User: The target is a nitroreductase from Actinomycetes.

Target sequence: MPMARKRPSLAQRVLAAPTLLYRAGLGWLMTERYLMIEHTGRRTGLTRRTIVECLQKTPEGGVIVASALGTKGAWFINITDSGKARIHHGRRRYDATVKVVPPHEKAAPLTAFSAAHPTAARLYARRFRAAGEPGTTTLADYPDQVVLVEFRPGRG

Starting minibinder sequence: MSKSEKLHKEALKDIEDVIREEVPDPENILKAVRIIMKGVMEAEGEEDEDEVAKLIRDTFKKYGLTKEQIAYAVEVMISGLIAAINF

Modelled complex:
Amino acid sequence: MPMARKRPSLAQRVLAAPTLLYRAGLGWLMTERYLMIEHTGRRTGLTRRTIVECLQKTPEGGVIVASALGTKGAWFINITDSGKARIHHGRRRYDATVKVVPPHEKAAPLTAFSAAHPTAARLYARRFRAAGEPGTTTLADYPDQVVLVEFRPGRG
Amino acid sequence: MSKSEKLHKEALKDIEDVIREEVPDPENILKAVRIIMKGVMEAEGEEDEDEVAKLIRDTFKKYGLTKEQIAYAVEVMISGLIAAINF
Repeated sequence: MPMARKRPSLAQRVLAAPTLLYRAGLGWLMTERYLMIEHTGRRTGLTRRTIVECLQKTPEGGVIVASALGTKGAWFINITDSGKARIHHGRRRYDATVKVVPPHEKAAPLTAFSAAHPTAARLYARRFRAAGEPGTTTLADYPDQVVLVEFRPGRG
Repeated sequence: MSKSEKLHKEALKDIEDVIREEVPDPENILKAVRIIMKGVMEAEGEEDEDEVAKLIRDTFKKYGLTKEQIAYAVEVMISGLIAAINF
């Protein structure tokens, strides 16, 4: 038996959370709050998977999510290069086209998320080192720190 | 200390602080979260998943968390970890 293997990164541990919750008998917690982006590494062709929070469900049946690393995030680069991603959200799995949300349209999804999920909003705000006061600062106060992406159900 | 260990410590601190701000009697949730976060970080891969799943079940039972408290604890841990790796 190999004694040592490369330990999973924190991102890989988050990716394992859905499986872990199901094995712990907590599958009922797999709500529409989180979703998985399946994206293809452009150089390798390998499938990559990233867990993010759903900021908003759209009337078209899609979702809006945030890239906190902005345009430098690996998943963001991959999906904007290809223009598509596969989305796993709740029991739904669908192919989606990709739209970067224009800067002037970012406040509404961020405000709605912060109001619906104040615990998560506080966690994100602490990571942005907000200039505002604790407990009153919302994610909407940091529009320049995030890039929002809309996934629209569409071509397969 | 590795980058993942540093991020985990930062995530745990943020998670603990938010729990203390939001939960009037936070000690049982804090104890559960600390044990579970440690177990998740010590897991070395897929072969440890049954052990970690058992740890999660046993820990929530040990500290007598209600279904609503379990949902809260899972939310704050997942969101705190996502925040740490995405920022």

Model: All structures and binding outcomes here are computed predictions, with no measurements behind them.

User: The first round makes the binder mutations D17P and I82M. D17 forms a salt bridge with target R126, and I82 rests against target Y34. Should I worry about binding?

Model: No, predicted binding is about the same, so the starting design stays the running best. P17 still touches target R126 without the charge pairing, and M82 lies against target A68. Binder F87 picks up target Y142 and Q145, while binder V40 and M41 lose their packing against target R13. The gains and losses may cancel.

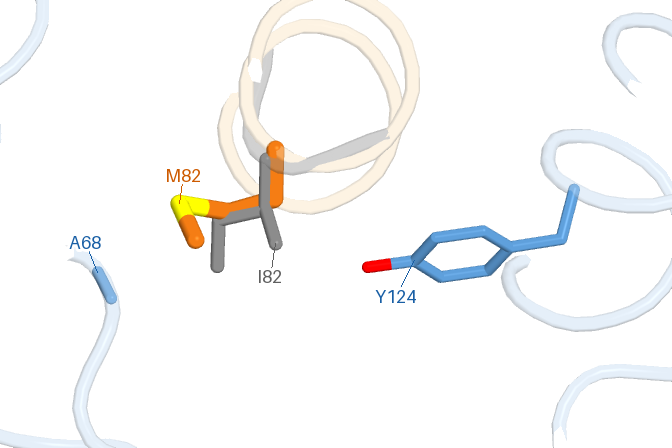
I82M near target A68 and Y124, with the old binder laid onto the new pose, the old side chain gray, the new one orange and target residues blue. Each close-up shows one of several predicted models, with close polar atoms joined by dashes; a bond that most other predictions lack is treated as absent in the text.

User: Binder I56 touches target A24, and binder E75 pairs with target R33. With I56D and E75K, is binding stronger or weaker?

Model: Far weaker, by prediction. The binder cannot be placed reliably, so its new contacts are unknown. A charged aspartate in a nonpolar contact is plausibly costly, and the lysine may add repulsion, but their effects cannot be separated.

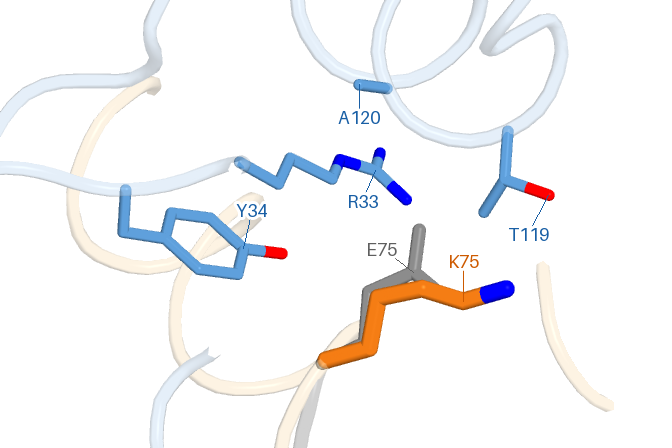
E75K with target R33, Y34, T119 and A120.

User: Binder V52 meets target L20, and binder I85 meets target L10, A11 and V14. Are V52Y and I85W enhancing, neutral or detrimental?

Model: Detrimental to predicted affinity. Y52 stays on target L20, but W85 keeps only target A11, and binder V40 and M41 lose contacts with target R13. Tryptophan may be too bulky to nestle against that target helix, though the tyrosine could contribute too.

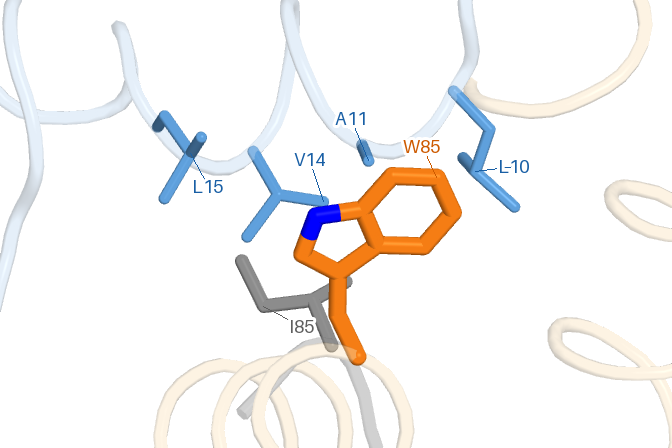
I85W with target L10, A11, V14 and L15.

User: Binder E49 makes a salt bridge to target R23, and binder I70 touches target L26. Could E49D with I70T wreck binding?

Model: No, they are predicted to leave it about level, and neither is kept. D49 touches target L20 and R23 without the salt bridge, and T70 still reaches target L26. The shorter side chains apparently preserve enough contact.

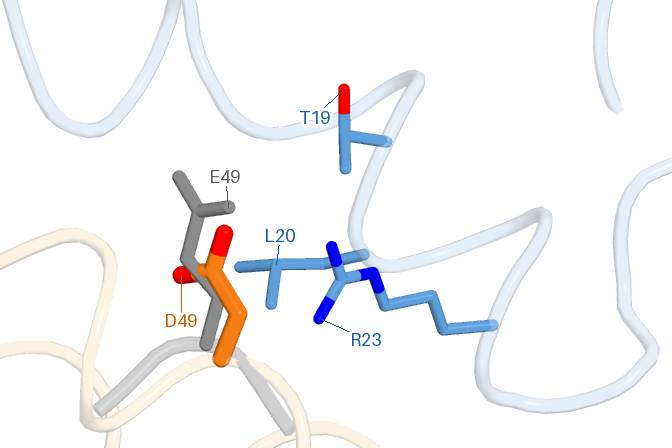
E49D with target T19, L20 and R23.

User: Binder E22 hydrogen-bonds to target T119 and pairs with target R122. Binder F87 sits among target A68, Y124, R127 and F128. Stronger or weaker with E22Y and F87T?

Model: Weaker, the prediction says. Y22 merely leans on target R122. T87 hydrogen-bonds to target R127 and touches target F128, but leaves the other two partners. Binder E44 also loses its salt bridge to target R7. Either mutation could be responsible.

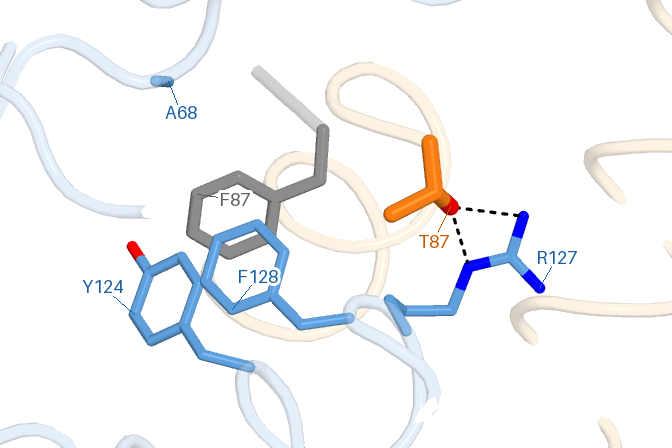
F87T with target A68, Y124, R127 and F128.

User: How would you classify I78M alone? I78, in the binder's fourth helix, contacts target Y34.

Model: As enhancing predicted binding, and it becomes the running best. M78 keeps target Y34 and adds target A17. Elsewhere, binder S4 settles against target S9 and L10, and binder I82 against target E53. The longer, flexible methionine probably spans a nonpolar gap that the branched isoleucine cannot.

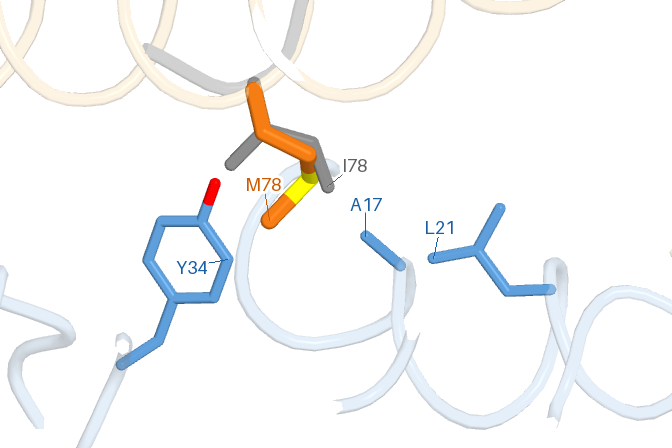
I78M with target A17, L21 and Y34.

User: On that design, binder I70 touches target L26, and binder F87 touches target A68, R127 and F128. Should I70V with F87D concern me?

Model: No, computed binding hardly moves, and the running best stands. V70 retains target L26, while D87 leaves the ring's partners and only grazes target G73 and A74. The contacts do not explain why this costs so little.

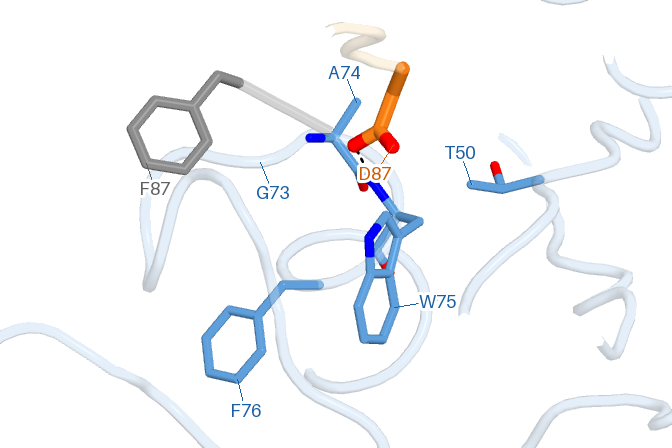
F87D near target T50, G73, A74, W75 and F76, with the old binder laid onto the new pose.

User: The backbone of binder V40 hydrogen-bonds to target R13. Does V40I make binding stronger or weaker?

Model: Neither; the predictions are about equal, so valine stays. I40 keeps the hydrogen bond and also presses against target R13. A backbone bond needs no particular side chain, and the extra methyl group seems to add little.

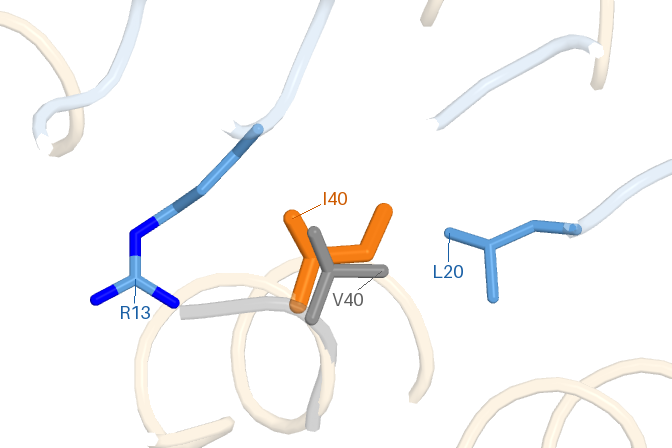
V40I with target R13 and L20.

User: Classify E22I with F87L. Binder E22 has polar links to target T119 and R122, and binder F87 contacts target A68, R127 and F128.

Model: Detrimental, as modelled. I22 touches the same partners but cannot bond to them, and L87 meets target L69 and R127. Binder S4 and H8 stop packing against target L10. Since aspartate is tolerated at binder position 87, suspicion leans toward the nonpolar residue at 22, although neither mutation is tested alone.

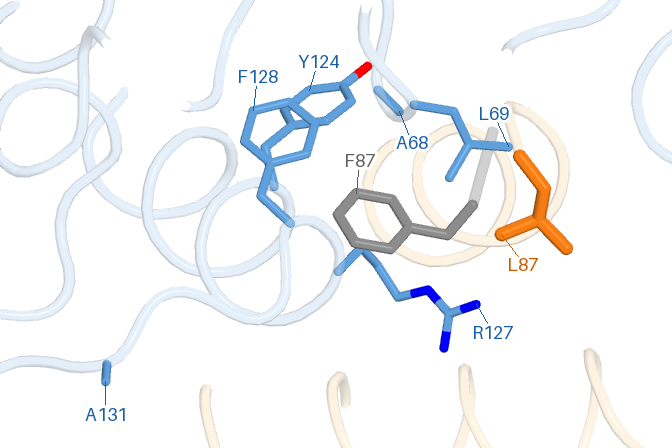
F87L with target A68, L69, Y124, R127 and F128.

User: Binder I15 only brushes target L123, while binder F87 lies against target A68, R127 and F128. Should I worry about I15P with F87I?

Model: Yes, binding is predicted to worsen greatly. P15 rests on target L123, I87 keeps only target R127, and binder S4 lets go of target S9 and L10, though a few contacts appear elsewhere. Proline cannot donate a backbone hydrogen bond, so it may distort the binder's first helix, which also carries S4.

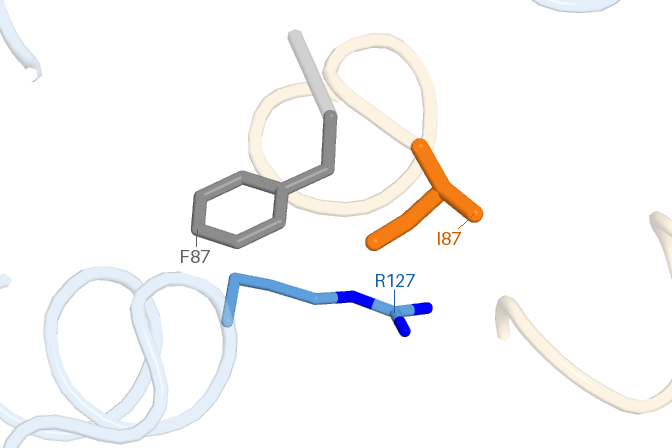
F87I near target R127, with the old binder laid onto the new pose.

User: Binder A43, in a loop, bonds through its backbone to target R13. Binder I85 contacts target L10, A11 and V14. Stronger or weaker with A43M and I85V?

Model: Stronger in the prediction, so both join I78M in the running best. M43 keeps the backbone bond and lays its side chain against target R13 and L20. V85 holds target L10 and A11. Methionine's added reach is a plausible cause, but the smaller valine may help too.

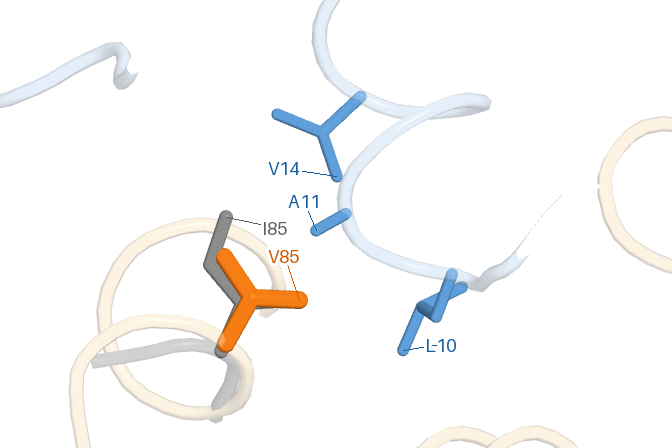
I85V with target L10, A11 and V14.

User: Binder Y72 and V76 both touch target T119. Is a round of Y72F and V76K enhancing, neutral or detrimental?

Model: Detrimental to computed affinity. F72 has no lasting target contact, while K76 gains a hydrogen bond to target T119. Binder E21 loses its salt bridge to target R126, and binder N86 its bond to the backbone of target I51. Accommodating lysine may shift the binder at a cost the new bond cannot repay, though the missing tyrosine hydroxyl could also matter.

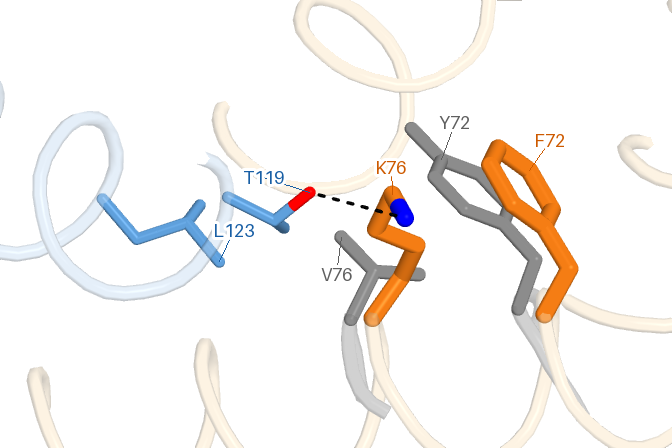
V76K and Y72F with target T119 and L123.

User: Binder M41 makes backbone hydrogen bonds to target R7 and R13. Binder E49 touches target L20 and pairs with target R23. Might M41W and E49F spoil binding?

Model: No, expected binding is much the same, and neither is carried forward. W41 preserves both backbone bonds. F49 gives up the salt bridge and spreads over target A16, T19, L20 and R23. The wider packing may only offset the lost charge pair, or tryptophan may mask a gain.

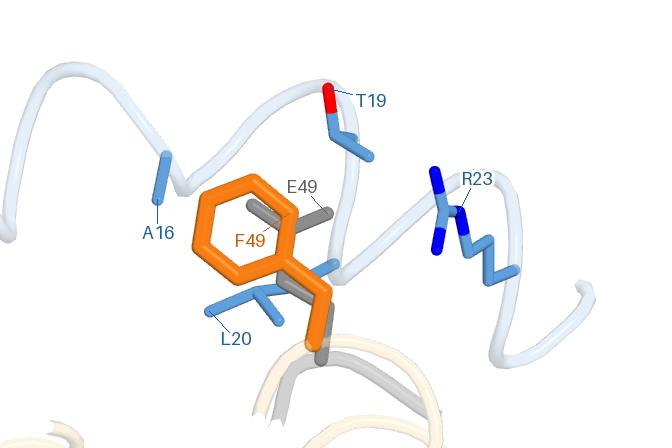
E49F with target A16, T19, L20 and R23.

User: Binder K13 lies near the like charge of target R126, and binder E42 skims target R7 and R13. Stronger or weaker with K13D and E42L?

Model: Predicted to be weaker. Neither new residue holds a steady target contact. Binder V40, M41 and M43 all lose their backbone bonds to target R13, which now engages binder H8. Losing that cluster probably outweighs any relief of repulsion, but which mutation disturbs it is unclear.

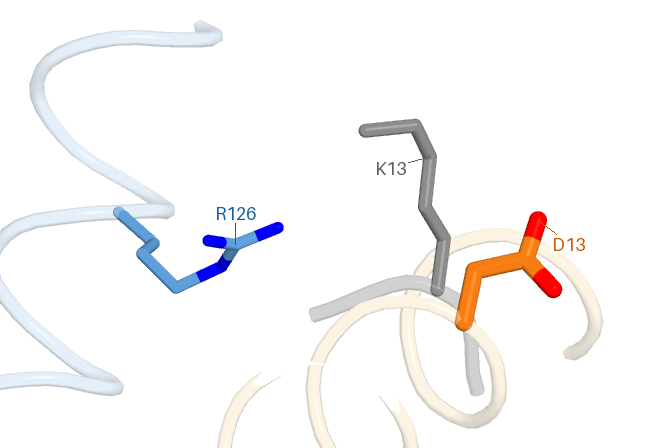
K13D with target R126.

User: How do you classify I15M with E49Y? Binder I15 grazes target L123, and binder E49 contacts target L20 and forms a salt bridge with target R23.

Model: Enhancing, by prediction, and both enter the running best. M15 still only grazes target L123, while Y49 covers target A16, T19, L20 and R23. Binder E47 gains a salt bridge to target R5, and binder F87 reaches target A66. Phenylalanine covers the same patch without a net gain, so the difference may lie in tyrosine's hydroxyl, in M15, or in the absence of M41W.

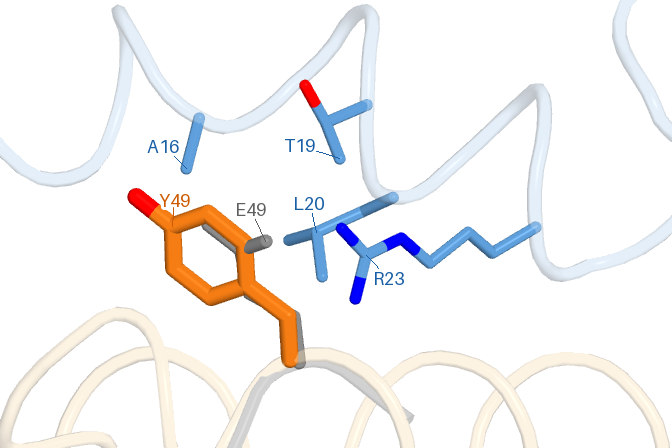
E49Y with target A16, T19, L20 and R23.

User: Binder E22 bonds to target T119 and R122, and binder E75 pairs with target R33. Should reversing both charges, with E22K and E75R, worry me?

Model: No, modelled binding is about unchanged, and the running best stays. K22 lies along target T119 and R122, and R75 rests on target R33 despite their like charges. Binder V18 gains contact with target R122, and binder Y72 hydrogen-bonds to target T119. These may compensate; neither salt bridge appears essential.

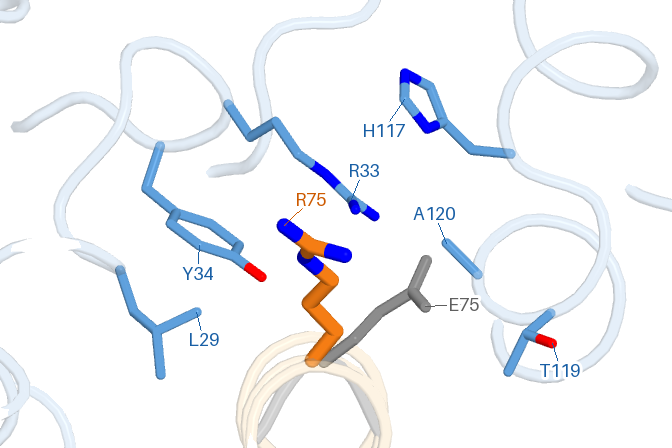
E75R with target L29, R33, Y34, H117, T119 and A120.

User: Binder D17 pairs with target R126, and binder V74 touches target L21 and L29. Stronger or weaker with D17E and V74A?

Model: Neither; predicted binding is about equal, so they are not kept. E17 preserves the salt bridge, and A74 retains only target L29. Binder I70 gains target W28 and binder S79 hydrogen-bonds to target Y34, perhaps making up for the smaller side chain.

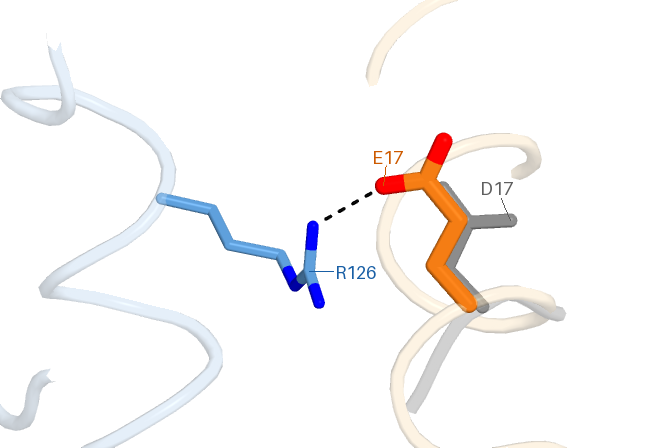
D17E with target R126.

User: Which design is best overall?

Model: The one carrying I15M, A43M, E49Y, I78M and I85V. It is predicted to bind far better than the start, with a confidently modelled interface.

Final sequence: MSKSEKLHKEALKDMEDVIREEVPDPENILKAVRIIMKGVMEMEGEEDYDEVAKLIRDTFKKYGLTKEQIAYAVEVMMSGLIAAVNF

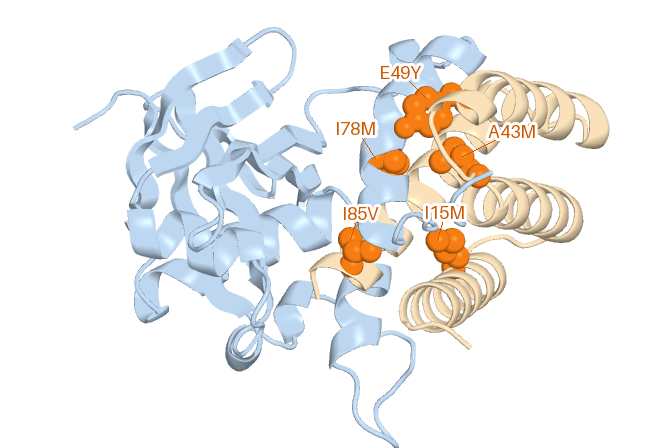
The whole final complex, with the target pale blue, the binder pale orange and side chains that differ from the start as orange spheres.

User: What does this target want from a binder?

Model: The predictions favor broader packing along the target's stretch from R13 to R23. The clearest case is methionine at binder position 78, bridging target A17 and Y34. They also favor methionine at binder position 43 and tyrosine at 49, both reaching target L20, although these gains come paired with I85V and I15M respectively.

The favored design keeps the backbone bonds from binder positions 40, 41 and 43 to target R13, a nonpolar residue at binder position 56, and a compact one at 85. Acidic residues on its first helix face target R122, R126 and R127, though some of those salt bridges can go. Binder F87 packs widely but is not indispensable, and binder positions 17, 70 and 74 tolerate change.

On the evidence of paired mutations, the predictions disfavor a binder with proline at 15, aspartate at 56, tryptophan at 85, or isoleucine or tyrosine at 22, as well as Y72F with V76K and K13D with E42L.